Design review of a nanobody against a DUF3224 domain-containing protein

A tryptophan stands out among the phenylalanines and acidic residues of this binding site, which lies mostly on the strands of a DUF3224 domain-containing protein.

Target sequence: MVLTGAEFDEVGTITYAGRGSLKFTTVGVGHMGPSAVSGLNHGAVIWRITEGDGEFSGATGLITSNFTFSEQGDVVDNEYVRIYTP

Starting nanobody: QVQLQESGGGLVQAGGSLRLSCAASGGTLILYAMAWFRQAPGKAREFAAGINRRGDYTDYEDSVKGRFTISRDNAKNTMYLQMNSLKPEDTAVYYCAAAFGPHPFAKFRPSAASYWGKGTQVTVSS

Here is the predicted structure of the unmutated complex.
Amino acid sequence: MVLTGAEFDEVGTITYAGRGSLKFTTVGVGHMGPSAVSGLNHGAVIWRITEGDGEFSGATGLITSNFTFSEQGDVVDNEYVRIYTP
Amino acid sequence: QVQLQESGGGLVQAGGSLRLSCAASGGTLILYAMAWFRQAPGKAREFAAGINRRGDYTDYEDSVKGRFTISRDNAKNTMYLQMNSLKPEDTAVYYCAAAFGPHPFAKFRPSAASYWGKGTQVTVSS
């Protein structure tokens, strides 16, 4: 059994240069902790889109982030994104 | 345990400048976003400026955009807030805070912060 390490919460803005931006809040909490791969931690979080501008004006949707991080602070983030515009 | 200590507050005339510092001790904040929150008398504590863990992404409330600049020096475990063109409405206690933030985002809710400083008073007179 692998126990989860910690919970976290994020609020932010994702900017797509030249296209617009999306603001979001966290659905529930994010989770992260050690992985079975030595030297590598991992986690996941779901964000709800709360606002968009530019190409994303009126946008809604969810973003799921699956990520790893090392003790040196290297982050790899794989995101699944479903965006709905009016 | 990480401890955060603010410095650099004080009394300044409108149009003046101040530079706040937030030094962290007792641990590393390499995976932490950091932010300045401020609280005017009788008001809720509000986000003013934030910076992601690497220092390459920042976020500002509209009322301070263009006047305030947040930065961090991870080698010195210290965050800064340069405040220019200060207005009386900037008068508040300024708190530094740190929250776990693995993504390149610079804003977090007060409830997400793991560490808070004690605050430093900034008073802007006309």

Numbering runs sequentially along each chain and follows no antibody scheme. The binder's CDR3 covers that tryptophan, Trp47, while CDR1 and CDR2 meet the target around Phe69 and Gly73. All structures and binding outcomes here are computed, and none is measured. Each step makes one replacement in the reference, the best design so far.

Step 1 is F108P in CDR3, where phenylalanine only grazes target Val11. If you make this replacement, predicted binding goes up. Proline merely brushes target Asp9 and Glu10, but binder Ala106 now rests on Glu10, Arg109 settles against Asp9, and Lys107 pairs its backbone with Val11. Proline probably shapes the loop to the benefit of its neighbors. F108P is carried forward.

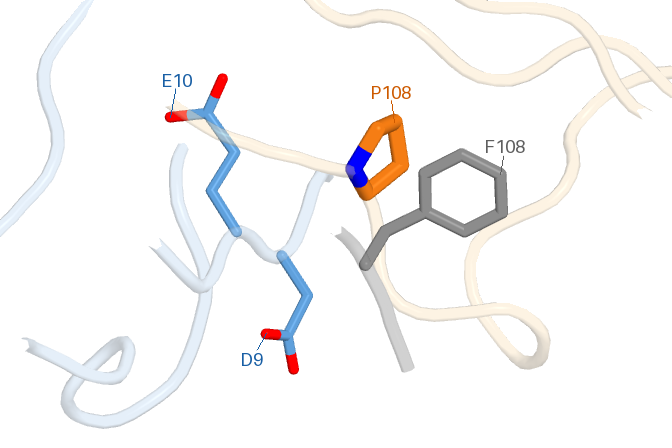
F108P beside target Asp9 and Glu10, with the old side chain gray, the new one orange and target residues blue. Here and below, any dashes link polar atoms that lie close in one sampled model; some don't hold up in repeat predictions, and the text doesn't count them.

Step 2, G101S, replaces a CDR3 glycine that scarcely reaches target Glu10. Following it, the binder is predicted to bind more strongly. Serine lies against Glu10 and hydrogen-bonds to it, so a small donor seems to suit this acidic spot. G101S joins the reference.

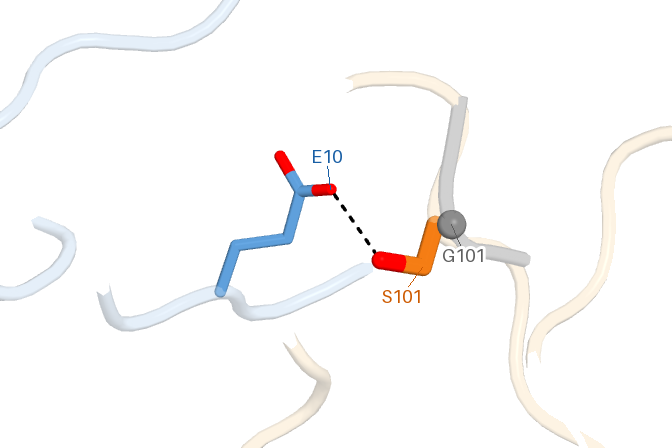
G101S beside target Glu10.

Step 3 is A106T, at a CDR3 alanine nestled against target Glu10 and Phe24. Per the model, binding moves downward. Threonine hydrogen-bonds to Glu10 and adds contact with target Val11, Gly12 and Trp47, but binder Ser101 loses its bond to Glu10 and His103 its packing there. The branched side chain apparently disturbs a better arrangement, and alanine stays.

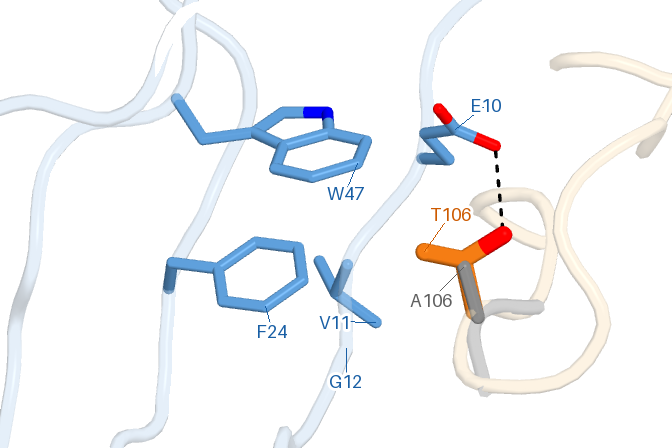
A106T among target Glu10, Val11, Gly12, Phe24 and Trp47.

Step 4 is H103Q. This CDR3 histidine hydrogen-bonds to target Glu10 and Ser65 and sits against Glu10, Trp47 and Phe67. Applied to the reference, the replacement disfavors predicted binding. Glutamine keeps the hydrogen bonds but leans only on Trp47, while binder Phe105 picks up target Glu79. The ring's packing probably matters alongside its polarity, and histidine stays.

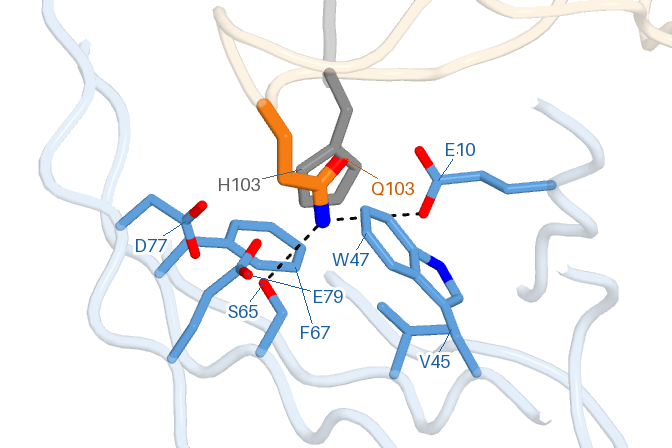
H103Q among target Glu10, Trp47, Ser65 and Phe67.

Step 5, R53I, removes a CDR2 arginine that hydrogen-bonds to the backbone of target Gly73. The prediction: essentially no change in binding. Isoleucine finds no lasting contact, while binder Leu31 gains target Val75. The lost bond may be minor or offset by that packing. Arginine is retained.

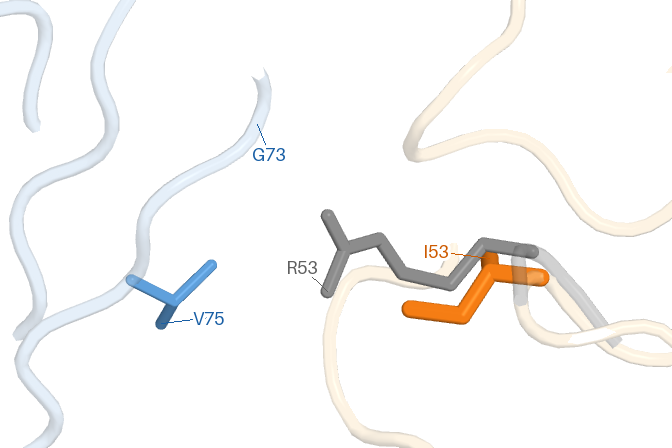
R53I near target Gly73 and Val75.

Step 6, A106D, puts a charge where alanine touches target Glu10 and Phe24. If you make it, modelled binding goes down. Aspartate instead pairs its backbone with target Thr13 and hydrogen-bonds to Thr15, while binder Phe105, Lys107 and Arg109 lose their backbone bonds to the target. Repulsion from Glu10 plausibly pushes the loop out of register. The replacement is dropped.

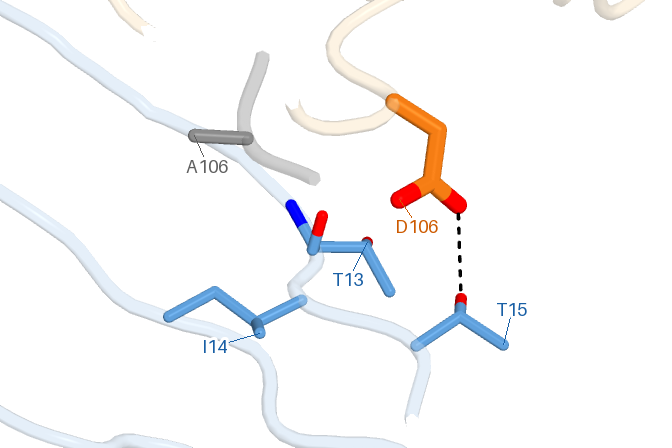
A106D near target Thr13, Ile14 and Thr15, with the old binder laid onto the new pose.

Step 7, R53K, keeps the charge of the arginine bonded to target Gly73. Following it, the binder is expected to bind about as strongly as before. Lysine loses that bond and only skims target Val75. Binder Leu31 gains Val75 as Ile30 leaves Gly73. The arginine again looks dispensable, though it remains in the reference.

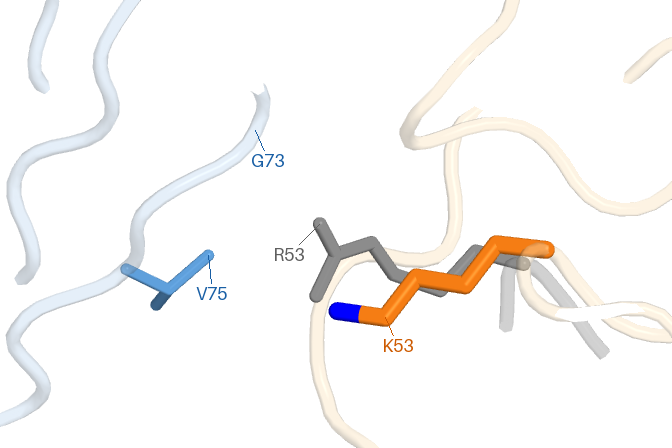
R53K near target Gly73 and Val75.

Step 8 is K107R, at the CDR3 lysine that lies against target Val11 and pairs backbones with it. Per the model, binding moves neither up nor down appreciably. Arginine preserves these contacts, suggesting that either long, basic side chain serves. Lysine stays.

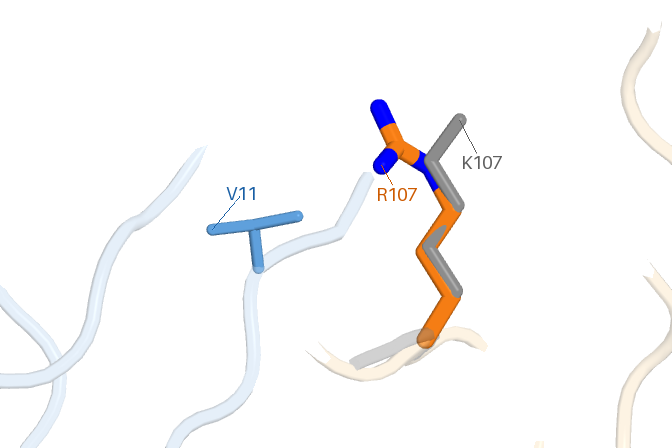
K107R beside target Val11.

Step 9, H103N, replaces the histidine that links target Glu10 and Ser65 next to Trp47 and Phe67. Applied to the reference, it strongly disfavors predicted binding. The binder cannot be placed reliably, so its contacts are unknown. Asparagine may lack both the ring's surface and glutamine's reach. It is dropped.

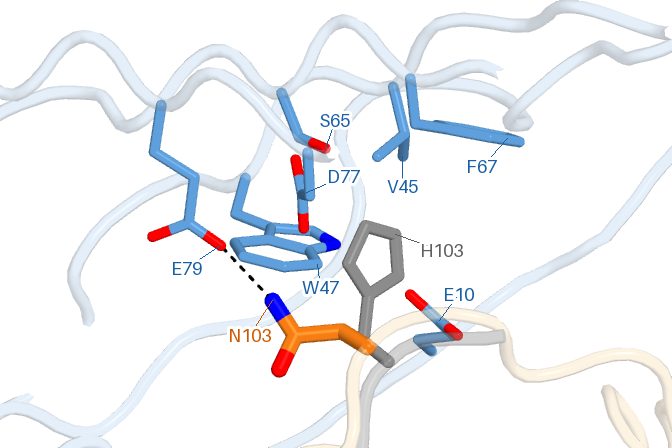
H103N with target Glu10, Trp47, Ser65 and Phe67.

Step 10, Y32W, enlarges a CDR1 tyrosine that just brushes target Met32. The computed result: a worse binder. Tryptophan holds no stable contact, and binder Ile30 gains target Gln72. These contacts do not explain the decline. Tyrosine stays.

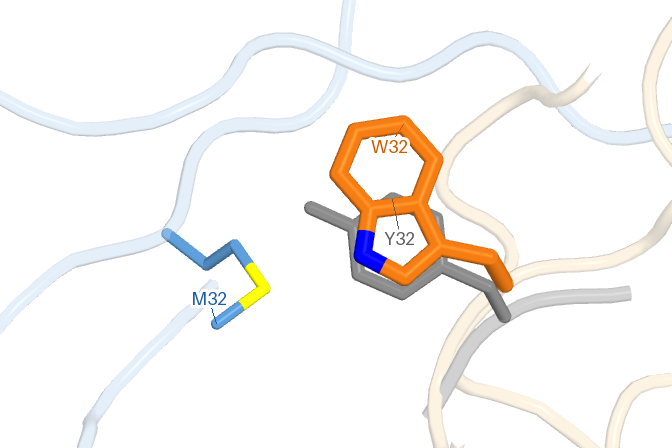
Y32W near target Met32.

Step 11 is P102R, at a CDR3 proline resting on target Phe67. If you make it, predicted binding falls sharply. No trustworthy pose emerges, but a long, charged side chain probably fits this aromatic patch poorly, and the loop loses proline's restraint. Proline stays.

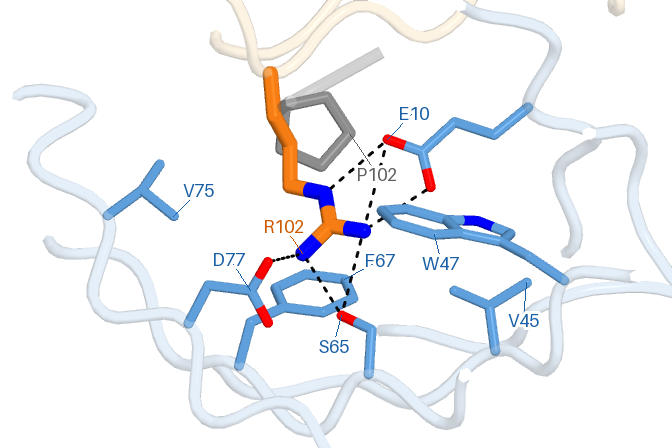
P102R with target Glu10, Trp47, Phe67 and Asp77.

Step 12, L31F, alters a CDR1 leucine touching target Phe69 and Gly73. Following it, the binder is predicted to bind more weakly. The new ring keeps only Phe69, and binder Ile30 also leaves Gly73. Binder Phe100 trades target Phe67 for Ala6, while Arg53 gains target Phe69 and Pro102 gains target Phe8. Extra bulk seems to shift how the binder sits, and leucine stays.

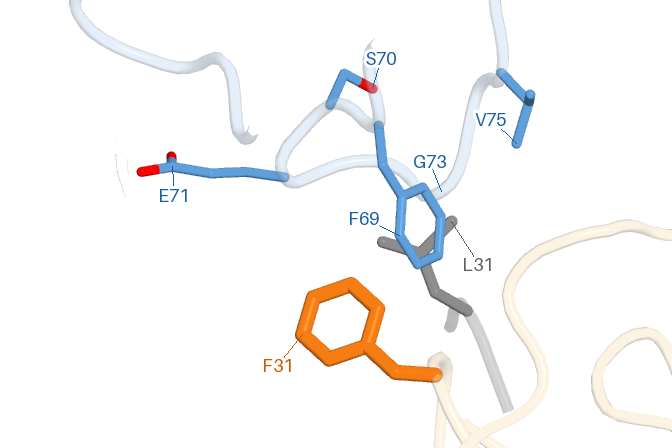
L31F near target Phe69, Gly73 and Val75.

Step 13 is F105Y. This CDR3 phenylalanine contacts target Ile14, Phe24 and Trp47 and pairs its backbone with Thr13. Per the model, binding holds about level. Tyrosine keeps all this and adds hydrogen bonds to target Asp77 and Glu79, perhaps offset by the cost of stripping water from those groups. The reference is unchanged.

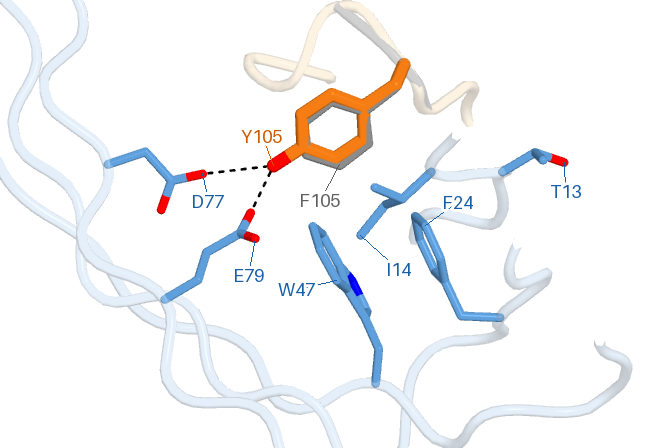
F105Y among target Ile14, Phe24, Trp47, Asp77 and Glu79.

Step 14 is I30Y, at a CDR1 isoleucine lying against target Gly73. Applied to the reference, it disfavors modelled binding. Tyrosine makes no persistent contact, and binder Arg53, Phe100 and Pro102 change partners as they do with L31F, including Phe100's loss of target Phe67. A large ring may again unseat the binder. Isoleucine stays.

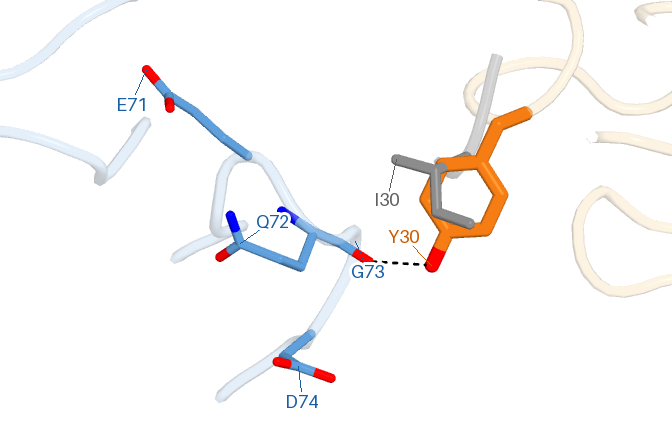
I30Y near target Glu71, Gln72, Gly73 and Asp74.

Step 15, A106L, enlarges the alanine facing target Glu10 and Phe24. The prediction: a far worse binder. Leucine also reaches target Trp47, but binder Phe105 loses Phe24 and its backbone bond to target Thr13, and Lys107 stops packing against target Val11. Together with threonine and aspartate, this suggests that little beyond a methyl group fits. Alanine stays.

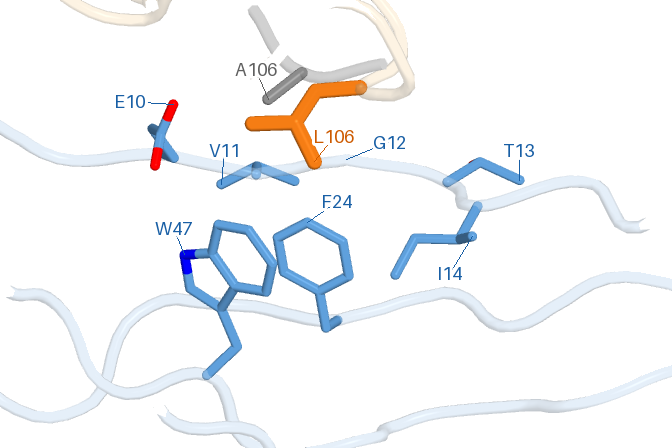
A106L among target Glu10, Val11, Thr13, Phe24 and Trp47.

Step 16, F105L, removes the ring that contacts target Ile14, Phe24 and Trp47. If you make this replacement, predicted binding goes up. Leucine keeps only Ile14 and gives up the backbone bond to target Thr13, while binder Ala106 gains Trp47. A smaller side chain may let the loop settle more comfortably, though the contacts explain the gain only partly. F105L is carried forward.

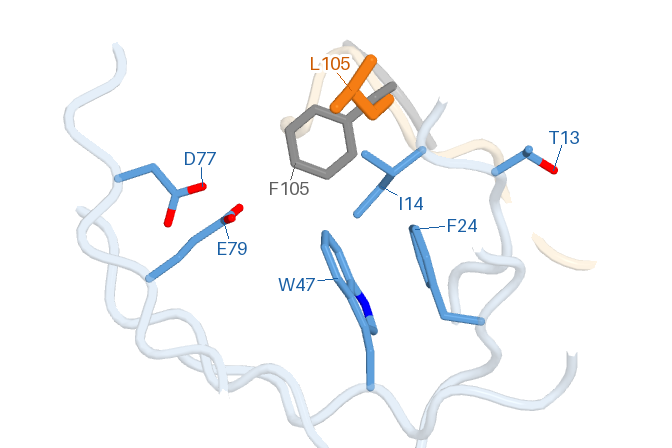
F105L among target Thr13, Ile14, Phe24 and Trp47.

Step 17, K107T, replaces the lysine lying along target Val11. Following it, the binder is predicted to bind much more weakly. Threonine keeps the backbone bond but loses the packing. Binder Ser101 loses its bond to target Glu10, and Ile30 and Arg53 both release target Gly73. Since arginine is tolerated, length, positive charge or both probably matter. Lysine stays.

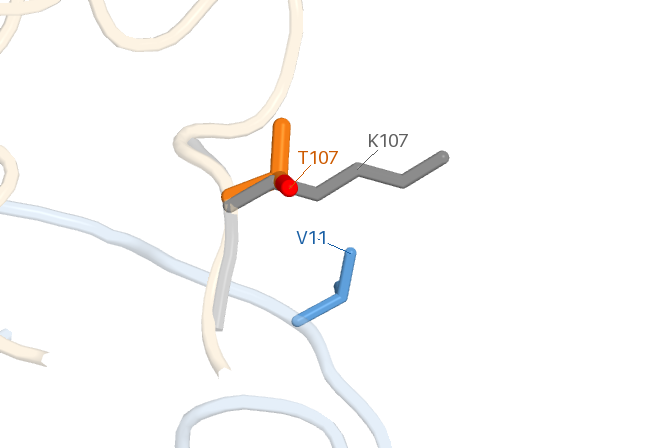
K107T beside target Val11.

The best design combines F108P, G101S and F105L. It is predicted to bind far better than the starting nanobody, with moderate confidence in the modelled interface.

Final nanobody: QVQLQESGGGLVQAGGSLRLSCAASGGTLILYAMAWFRQAPGKAREFAAGINRRGDYTDYEDSVKGRFTISRDNAKNTMYLQMNSLKPEDTAVYYCAAAFSPHPLAKPRPSAASYWGKGTQVTVSS

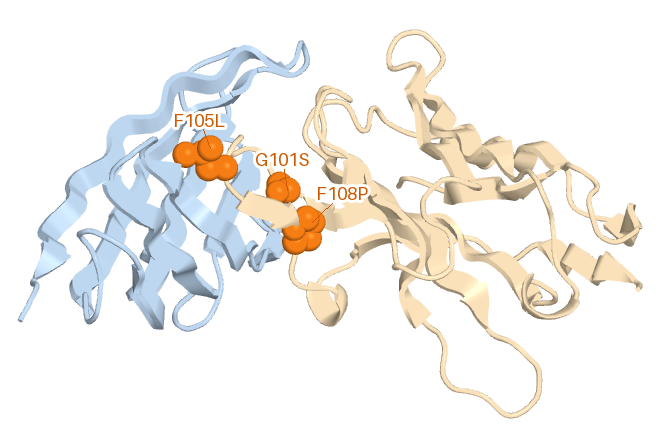
The final complex, with the target pale blue, the binder pale orange and the side chains changed by G101S, F105L and F108P as orange spheres.

The predictions favor an interface carried by CDR3. Binder Phe100 covers target Phe8, Met32, Phe67 and Phe69, with a compact proline at 102 also on Phe67. A small donor at 101 and a histidine at 103 engage target Glu10, and that histidine also reaches Ser65 and Trp47. Farther along the loop, the preference is for leucine over an aromatic ring at 105, alanine at 106, a long basic residue at 107 against target Val11, and proline at 108. Binder Arg109 forms a salt bridge with target Asp9, although neither it nor Phe100 is tested by replacement.

At the rim, the predictions favor aliphatic side chains at binder positions 30 and 31 and tolerate isoleucine or lysine at 53. They argue against bulkier aromatics in CDR1, arginine at 102, amides at 103, added size or negative charge at 106, and threonine at 107. Extra contacts alone are a poor guide on this target, so judge each replacement also by what its neighbors keep.